Designing an antibody Fv against the African swine fever virus TFIIS homolog

The target is the central domain of the transcription factor TFIIS homolog from African swine fever virus: MRDIIQMMFFRTLQKHMFFKEHTDLCTEYAQKIEASCYHYTYQQQEKTFLEEYSTRCGTINHIINCEKKSHQQQDNDALNKLISGELKPEAIGSMTFAELCPSAALKEKTEITLRSQQKVAEKTS

The starting antibody Fv has these heavy and light variable domains: VH: EVQLVQSGAEVKKPGASVKVSCKASGYTFTSFPIHWVRQAPGQGLEWIGYIIPVLGSTTYARKFQGRVTMTADTSTSTVYMELSSLRSEDTAVYYCARDLPDTLFAFAYWGQGTLVTVSS VL: DVQVTQSPSSLSASVGDRVTITCRSSQSIYYYGIFSGNSWYLHKPGKAPQLLIYEDSIRASGVPDRFSGSGSGTDFTLTISSLQPEDFATYYCQQITLTSLTFGQGTKVEIK

Predicted starting complex, target first:
């Protein structure tokens, strides 16, 4: 099911007009972003691979989504860097939230952490 | 409005193949997977697999691996599911389905179903 | 593969009754906003299945508020607070992991 995650990244990237107008590039970036998440998580040798892989993919997918409210209020650092070529899609899967969104890190980190804690609590109760 | 319209009922003999179509409209066809689900008489729902048109990729449930093939025609916004080496237990209603925009595997949109009868 | 078991397999109830159906998976499911988690469907003969609940507890568009979903981990519940005549149907839970998608065997709700 790695291709379903690639399709998730594709749909998120395509929300931005740059990727909407460049379907082949959008597909390439979606596949490379997924691959970077997969390879990074695999290298961590976690017994919870699926949990760590899905968490990382979901975090990055949220950060690169140009329709998210927090990104609308601030520069979309990671997405803009992907579009400019400053950030390579092969490199994004190993980056921390603070590395991806230094100007928005506190607000986005808090929101993502609360969402993750809520889902973990639901699964453990 | 999202719509999935399937081909008509089929009657097949054991050992034959069947190809069911699902024509999509009301959304960007290439940007969503199409799933296939079946229900045999007196039995529950069974997931068969999906196709992702933009990636040109497919994933099949283990039970169907080697017998099922899914293809897409982007020019007609149509997905095809072909099941080979048919047996009587393949008699079922076959559905195509699409997920919600931002929630994978939550099948909000369904075709009307295609009855496939495999007579022994 | 994940094993998914619903309880009960069937039940008889009257209009106005509170109905509870449970769904148990052999593996804990995990969700981060990119997977549906636990979903519930209604199915009547001759009609396509209808999505009722997704992401454990979110009602799909147009689904009455008498339907509610709850649960976590391996155990999930669909509740119909006051059964209506149109609610006599078979109900399926759906569970997903990154490696498999599985429906429960179904629960038939019949008129008493």

All structures and binding outcomes here are computed predictions, and none comes from an experiment. Residues are numbered sequentially along each chain, not by an antibody convention.

The site centers on the target's N-terminal helix, where hydrophobic I4, I5, M7, M8 and F10 lie between charged D3 and R11. In the starting model, heavy Y50 and S57 hydrogen-bond to target D3, heavy I52 rests against target D3, I4 and M7, and heavy D99 forms a salt bridge with target R11. The light chain shares this helix and also meets a helical stretch from target L50 to G58. Each step mutates the best design so far, called the reference, and is judged against it.

Step 1. Heavy F105->L, in CDR-H3, is predicted to bind slightly better and is carried forward. Leucine touches target I4 as phenylalanine does, so this contact seems to need no aromatic ring. Nearby, heavy L100 gains a backbone hydrogen bond to target R11, and heavy L104 meets the same arginine. The smaller side chain may let the loop settle closer.

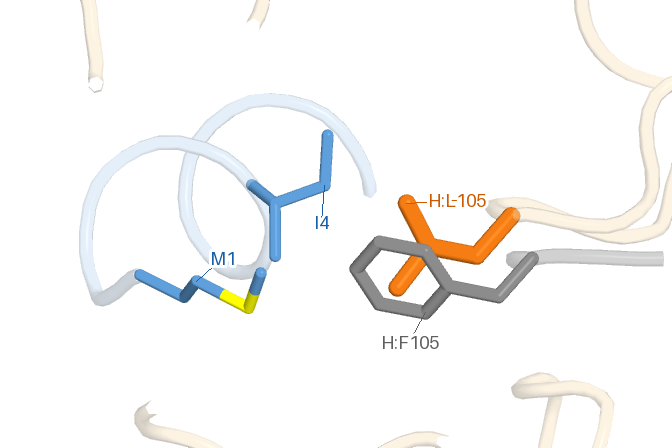
Heavy F105->L is shown with the old side chain in gray, the new one in orange, and target M1 and I4 in blue. These views use one predicted model apiece and draw its polar contacts as dashes; some don't hold up in repeat predictions, and the text doesn't count them.

Step 2. Heavy I52->Y, L55->Y and T58->K, all in CDR-H2, bring a large predicted loss and are discarded. Heavy Y52 keeps target M7 but loses D3 and I4, while heavy Y55 leaves target D3 and Q31 to hydrogen-bond with T27. Heavy position 58 stays peripheral. The pose shifts, suggesting that the loop cannot accommodate the added bulk.

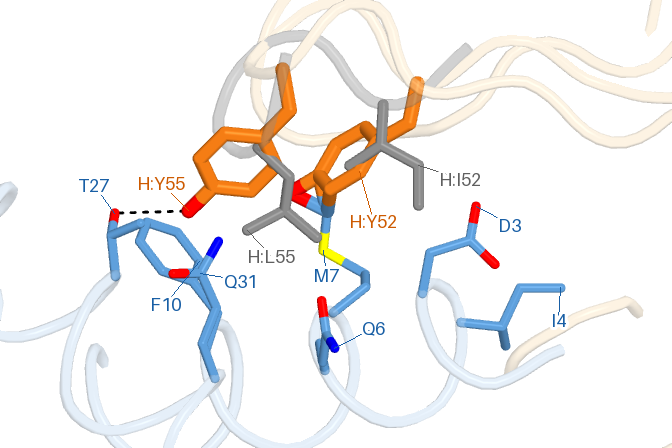
Heavy L55->Y and I52->Y are shown with target D3, I4, M7, T27 and Q31.

Step 3. Heavy L100->N and P101->D with light I96->T are favored by the calculation and give a new reference. In CDR-H3, heavy position 101 keeps its backbone hydrogen bond to target R11, while position 100 loses its own. Light position 96 has no steady target contact before or after. Aspartate could complement the nearby arginine's charge, but the contacts do not explain the gain.

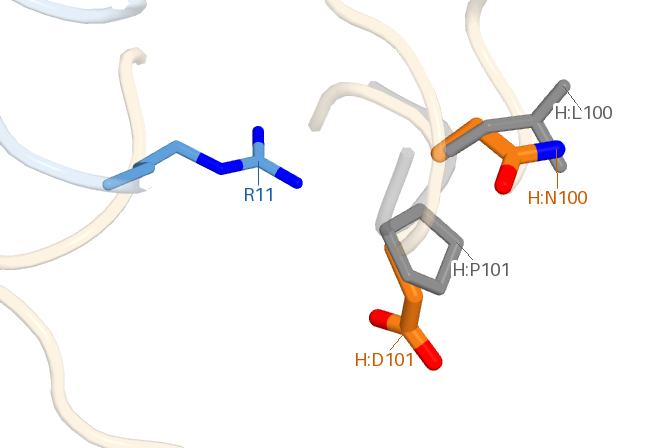
Heavy L100->N and P101->D appear beside target R11.

Step 4. Heavy S31->N, in CDR-H1, leaves predicted binding about the same and is not kept. Serine only grazes the helix, whereas the longer asparagine hydrogen-bonds to target Q14. Elsewhere, heavy D101 loses its backbone bond to target R11. A new hydrogen bond often brings little, because both partners must give up bonds to water.

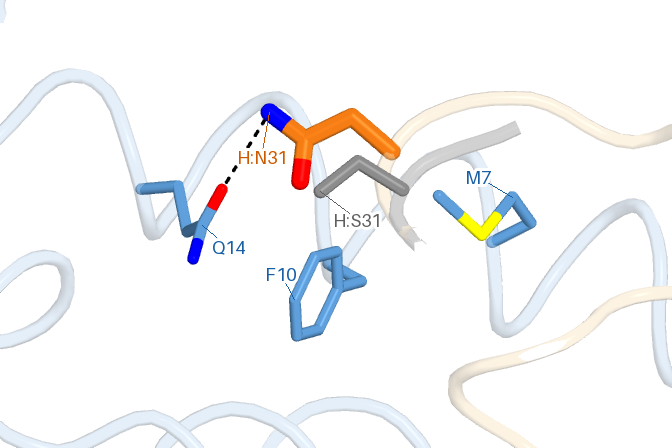
Heavy S31->N is drawn with target M7, F10 and Q14.

Step 5. Heavy S31->N and P33->V with light I34->L yield a slight predicted gain, and all enter the reference. Heavy N31 again bonds to target Q14, and heavy position 33 moves from target M7 to I4. In CDR-L1, light L34 keeps target M8 and S54 and adds I5 and C57. Broader nonpolar contact may help, though no mutation can be credited alone.

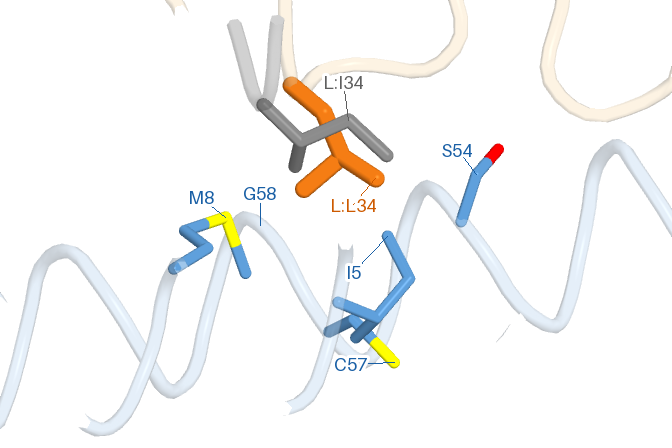
Light I34->L is shown among target I5, M8, S54, C57 and G58.

Step 6. Heavy S57->T with light L98->E and S100->I is neutral in the calculation, so the reference stands. Threonine retains a hydroxyl and with it the hydrogen bond to target D3. In CDR-L3, light E98 trades target I5 and Y53 for M1 and L50, while light I100 makes no lasting contact. This edge of the site appears to accept different arrangements.

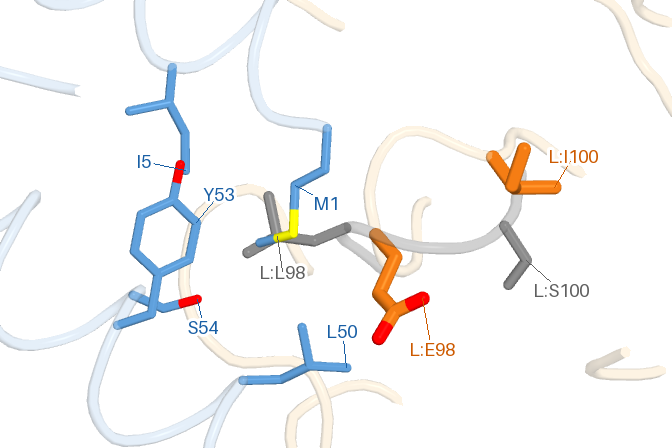
Light L98->E and S100->I appear with target M1, I5, L50, Y53 and S54.

Step 7. Light L34->N is expected neither to help nor to hurt, and leucine stays. Asparagine gives up the packing against target I5, M8, S54 and C57 and only brushes M8 and N61. New contacts elsewhere, including a hydrogen bond from light S28 to target E122, may compensate. Even a well-packed residue can be replaceable.

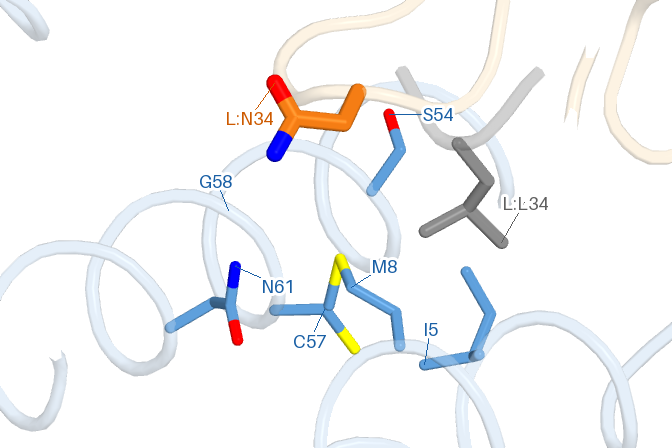
Light L34->N is drawn with target I5, M8, S54, C57 and N61.

Step 8. Heavy I52->Y alone is predicted to bind far worse and is rejected. Isoleucine lies against target D3, I4 and M7, but tyrosine retains only M7, and neighboring heavy V33 and Y50 lose target I4 and M1, respectively. The ring probably does not fit the space that the compact, branched side chain fills. This mutation could account for much of the loss in step 2.

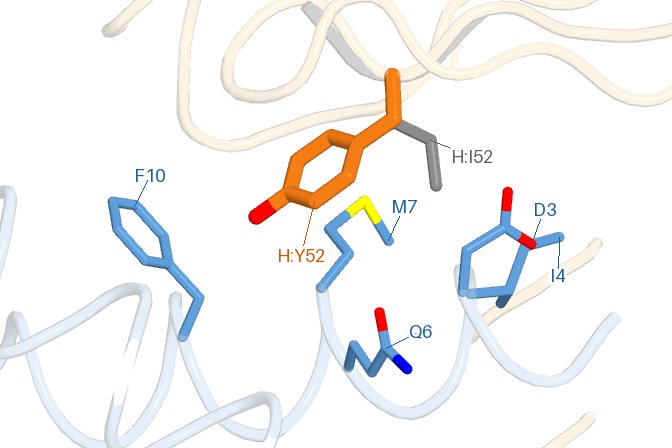
Heavy I52->Y is shown against target D3, I4, Q6, M7 and F10.

Step 9. Heavy N31->I and Y50->F with light L98->M make little predicted difference and are set aside. Heavy I31 exchanges the bond to target Q14 for contact with F10 and a backbone bond to R11. Heavy F50 keeps the ring's packing but lacks the hydroxyl that bonds to target D3. Light M98 adds target L50 and S54 to I5 and Y53, so gains and losses may cancel.

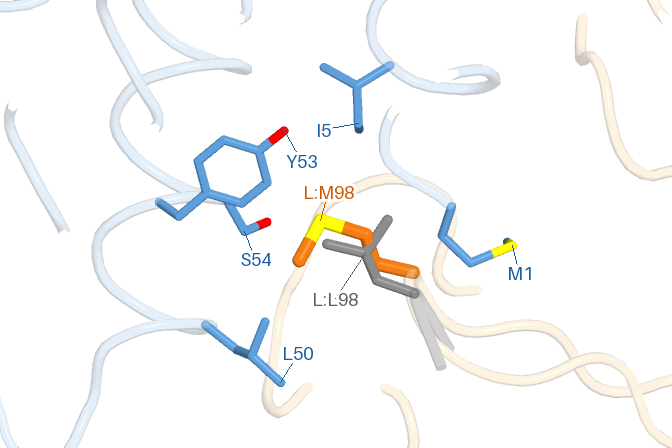
Light L98->M appears with target M1, I5, L50, Y53 and S54.

Step 10. Heavy L104->F with light G33->L and G37->S is predicted to impair binding, leaving the reference unchanged. Heavy F104 still meets target I4, M7, M8 and R11. Light L33 newly reaches target S116 and V120, while light position 37 stays off the target. However, heavy N100 and D101 lose their backbone bonds to target R11. Either the larger ring or the removal of flexible glycines could distort the loops.

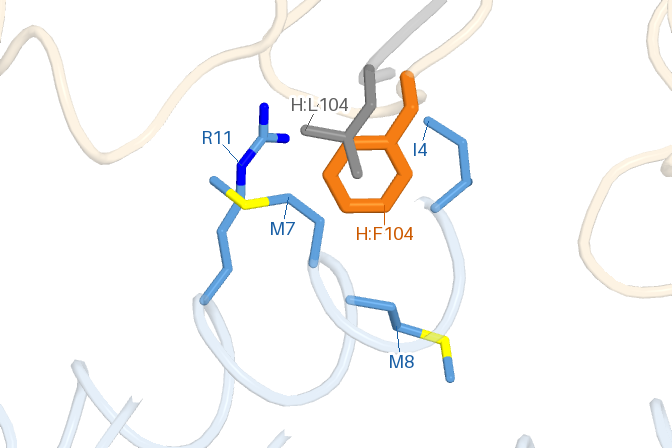
Heavy L104->F is drawn beside target I4, M7, M8 and R11.

Step 11. Heavy F32->D and D101->Y with light L34->H give a probable loss in predicted binding and are not adopted. Heavy D32 lacks the ring that lies against target R11, and heavy Y101 replaces a backbone bond to that arginine with packing against it and target K15. Light H34 leaves target I5 and M8 for the region around E51 and T55 and the C-terminus. These new contacts may not repay the disturbance around target R11.

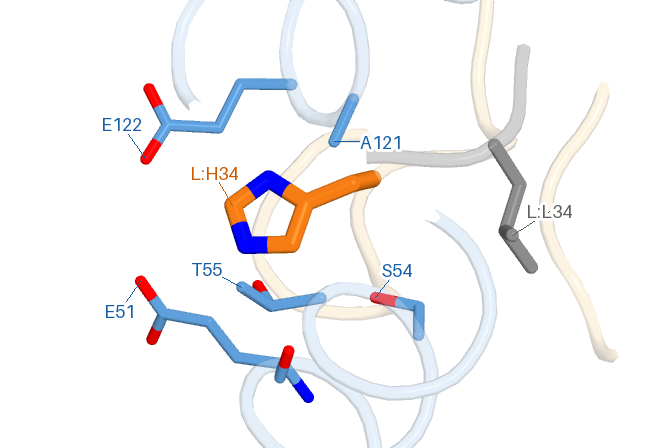
Light L34->H is shown with target E51, S54, T55 and E122, with the old binder laid onto the new pose.

Step 12. Heavy N31->Q and I52->F with light Y32->W are strongly disfavored by the calculation and are dropped. Heavy Q31 preserves the bond to target Q14. Light W32 moves from target L50, E51 and S54 toward T55, G58 and the C-terminal region. Heavy F52 touches target M7 and F10 but loses D3 and I4, and its resemblance to the tyrosine of step 8 makes it the likeliest cause.

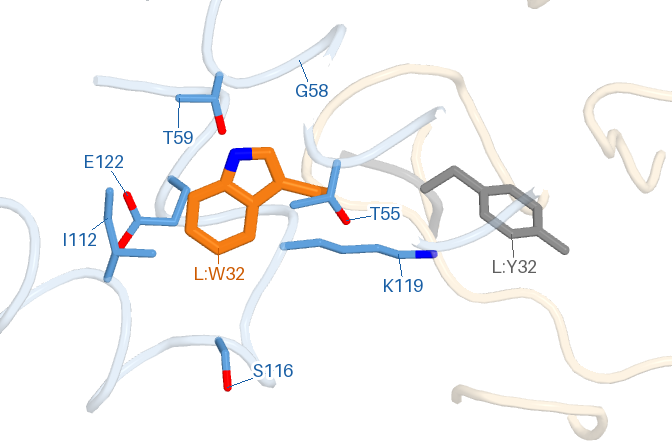
Light Y32->W appears with target T55, G58, T59, I112, S116 and E122, with the old binder overlaid on the new pose.

Step 13. With heavy F32->Y and light Y32->K and T97->L, predicted binding is essentially unchanged, and the reference remains. Heavy Y32 keeps an aromatic ring against target R11. Light K32 surrenders the packing against target L50, E51 and S54, and light L97 loses a marginal contact with target M1. Light L98 and T99 pick up that methionine, perhaps offsetting the losses.

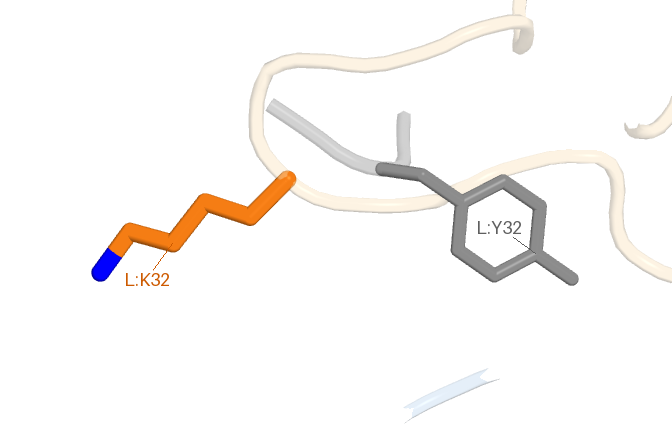
Light Y32->K is shown with the old binder laid onto the new pose and no target residue near enough to draw.

Step 14. Heavy F32->Q with light Y32->N and L98->Y comes out about level in the calculation and is not retained. Heavy Q32 hydrogen-bonds to target R11 in place of the ring contact. Light N32 only skims target S54 and T55, and light Y98 swaps target I5 and Y53 for L50. Both light positions again appear tolerant.

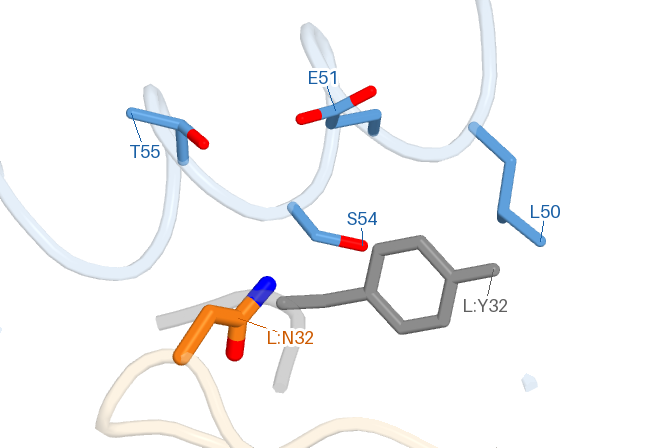
Light Y32->N is drawn with target L50, E51, S54 and T55.

Step 15. Heavy V33->L and T59->K with light T99->M are predicted to improve binding slightly and are carried forward. Heavy position 33 switches from target I4 to M7, and light M99 turns a glancing contact with target M1 into steady packing. Heavy K59 loses threonine's hydrogen bond to target D3. A better nonpolar fit to the methionines may outweigh that loss, but the contributions cannot be separated.

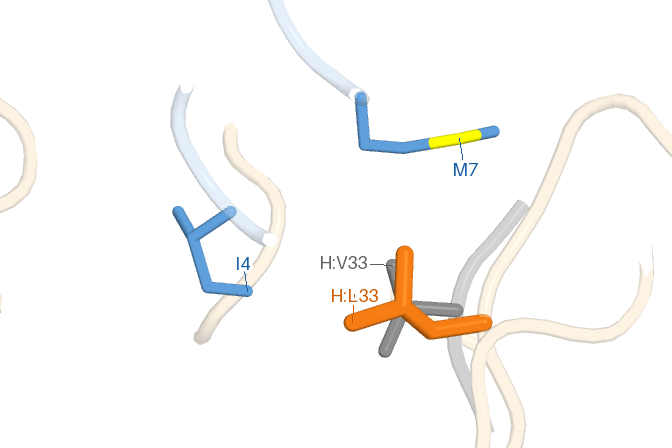
Heavy V33->L is shown beside target I4 and M7.

Step 16. Heavy L33->E is expected to hurt binding, so leucine is retained. Glutamate leaves target M7, touches I4 and forms a salt bridge with R11. However, the pose shifts, and that arginine loses both its salt bridge to heavy D99 and its backbone bond from heavy N100. The new charge seems to compete for a partner that is already satisfied.

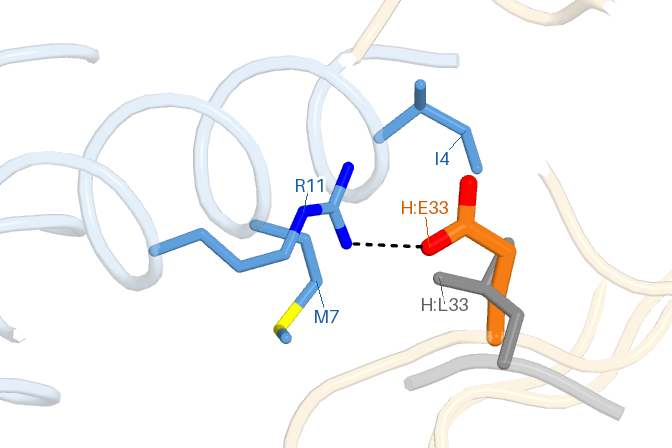
Heavy L33->E appears with target I4, M7 and R11.

Step 17. Heavy L104->P with light G37->S and M99->A is predicted to bind worse and is discarded. Proline keeps target I4 but loses M7 and R11, and alanine no longer reaches target M1. Light position 37 again has no steady target contact. The shorter side chains plausibly leave hydrophobic surface uncovered, although altered loop shape could also contribute.

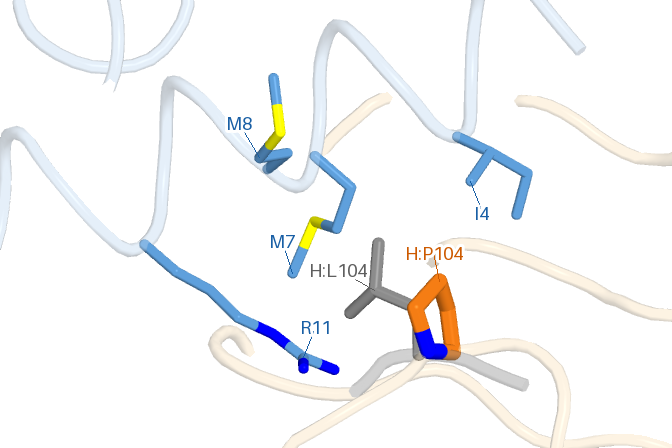
Heavy L104->P is drawn with target I4, M7, M8 and R11.

Step 18. Heavy N31->F and I52->K with light Y31->H produce a large predicted loss, and the reference holds. Heavy F31 gains packing against target F10, R11 and Q14, while light position 31 stays marginal. Heavy K52 keeps target M7 and bonds to Q6 but leaves D3, despite their opposite charges. Heavy Y50 also loses its bond to target D3. Replacing the isoleucine is again the main suspect.

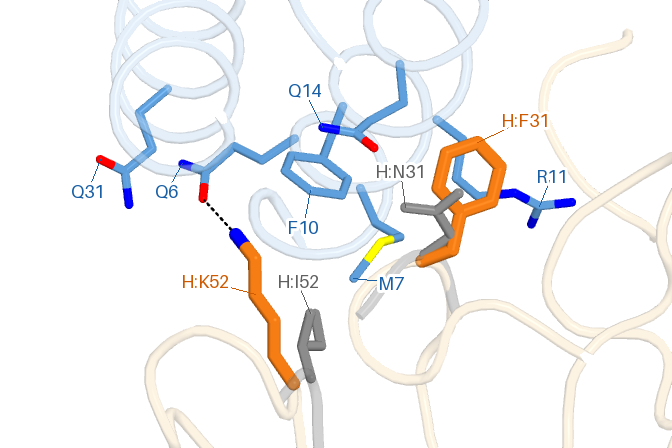
Heavy N31->F and I52->K are shown with target Q6, M7, F10, R11 and Q14, with the old binder superimposed on the new pose.

Step 19. Heavy N100->L and L104->I with light L34->S are disfavored by the calculation and are not kept. Heavy L100 preserves the backbone bond to target R11, but heavy I104 trades that arginine for target M8. Light S34 loses leucine's packing and its backbone bond to target S54, and light F35 moves in. Since light position 34 tolerates asparagine, the altered branching at heavy 104 is a plausible, unproven cause.

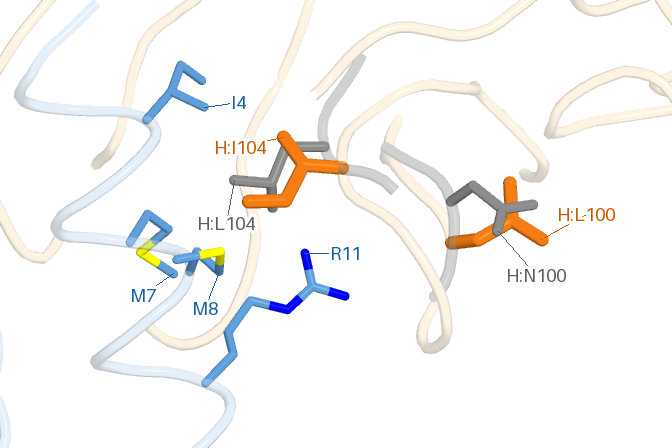
Heavy L104->I and N100->L appear with target I4, M7, M8 and R11.

The best design overall is that of step 15, which is predicted to bind far better than the start. It carries heavy S31->N, P33->L, T59->K, L100->N, P101->D and F105->L, together with light I34->L, I96->T and T99->M.

Its sequence is: VH: EVQLVQSGAEVKKPGASVKVSCKASGYTFTNFLIHWVRQAPGQGLEWIGYIIPVLGSTKYARKFQGRVTMTADTSTSTVYMELSSLRSEDTAVYYCARDNDDTLLAFAYWGQGTLVTVSS VL: DVQVTQSPSSLSASVGDRVTITCRSSQSIYYYGLFSGNSWYLHKPGKAPQLLIYEDSIRASGVPDRFSGSGSGTDFTLTISSLQPEDFATYYCQQTTLMSLTFGQGTKVEIK

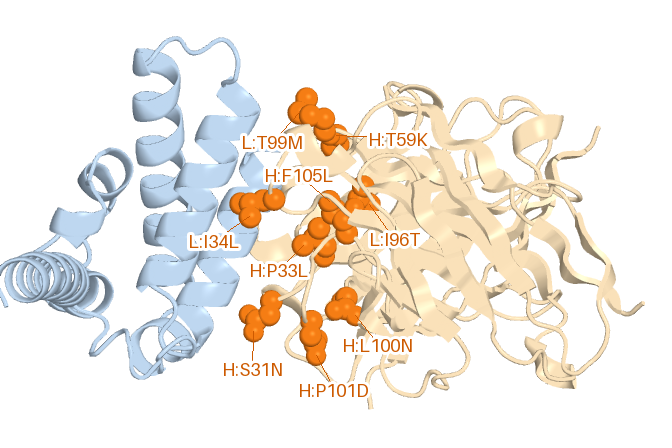
The whole final complex is shown with the target in pale blue, the binder in pale orange, and side chains that differ from the start as orange spheres.

For this target, the predictions favor aliphatic side chains of the right shape against the N-terminal helix. The clearest preference is for isoleucine at heavy 52, next to target D3 and M7. Tyrosine alone causes a large predicted loss there, and combinations containing phenylalanine or lysine fare similarly. Leucine also appears preferred at heavy 104, across target I4, M7 and R11, although its replacements are tested only alongside other mutations. Leucine is slightly favored over phenylalanine at heavy 105. Heavy L33 and V54 and light F35 and M99 extend the nonpolar cover.

The favored designs also give the target's charged residues suitable partners. Target D3 receives hydrogen bonds from heavy Y50 and S57, and target R11 is held by the carboxylate of heavy D99 and the CDR-H3 backbone. Heavy 31 and light 32, 34 and 98 allow more freedom, each accepting a quite different side chain in a design with little predicted change.

The calculations argue against large rings or lysine at heavy 52, a competing acid at heavy 33, and combinations that disturb CDR-H3 around target R11. Extra contacts with the target's C-terminal region never accompany a predicted gain, so a close fit along the N-terminal helix is the better priority.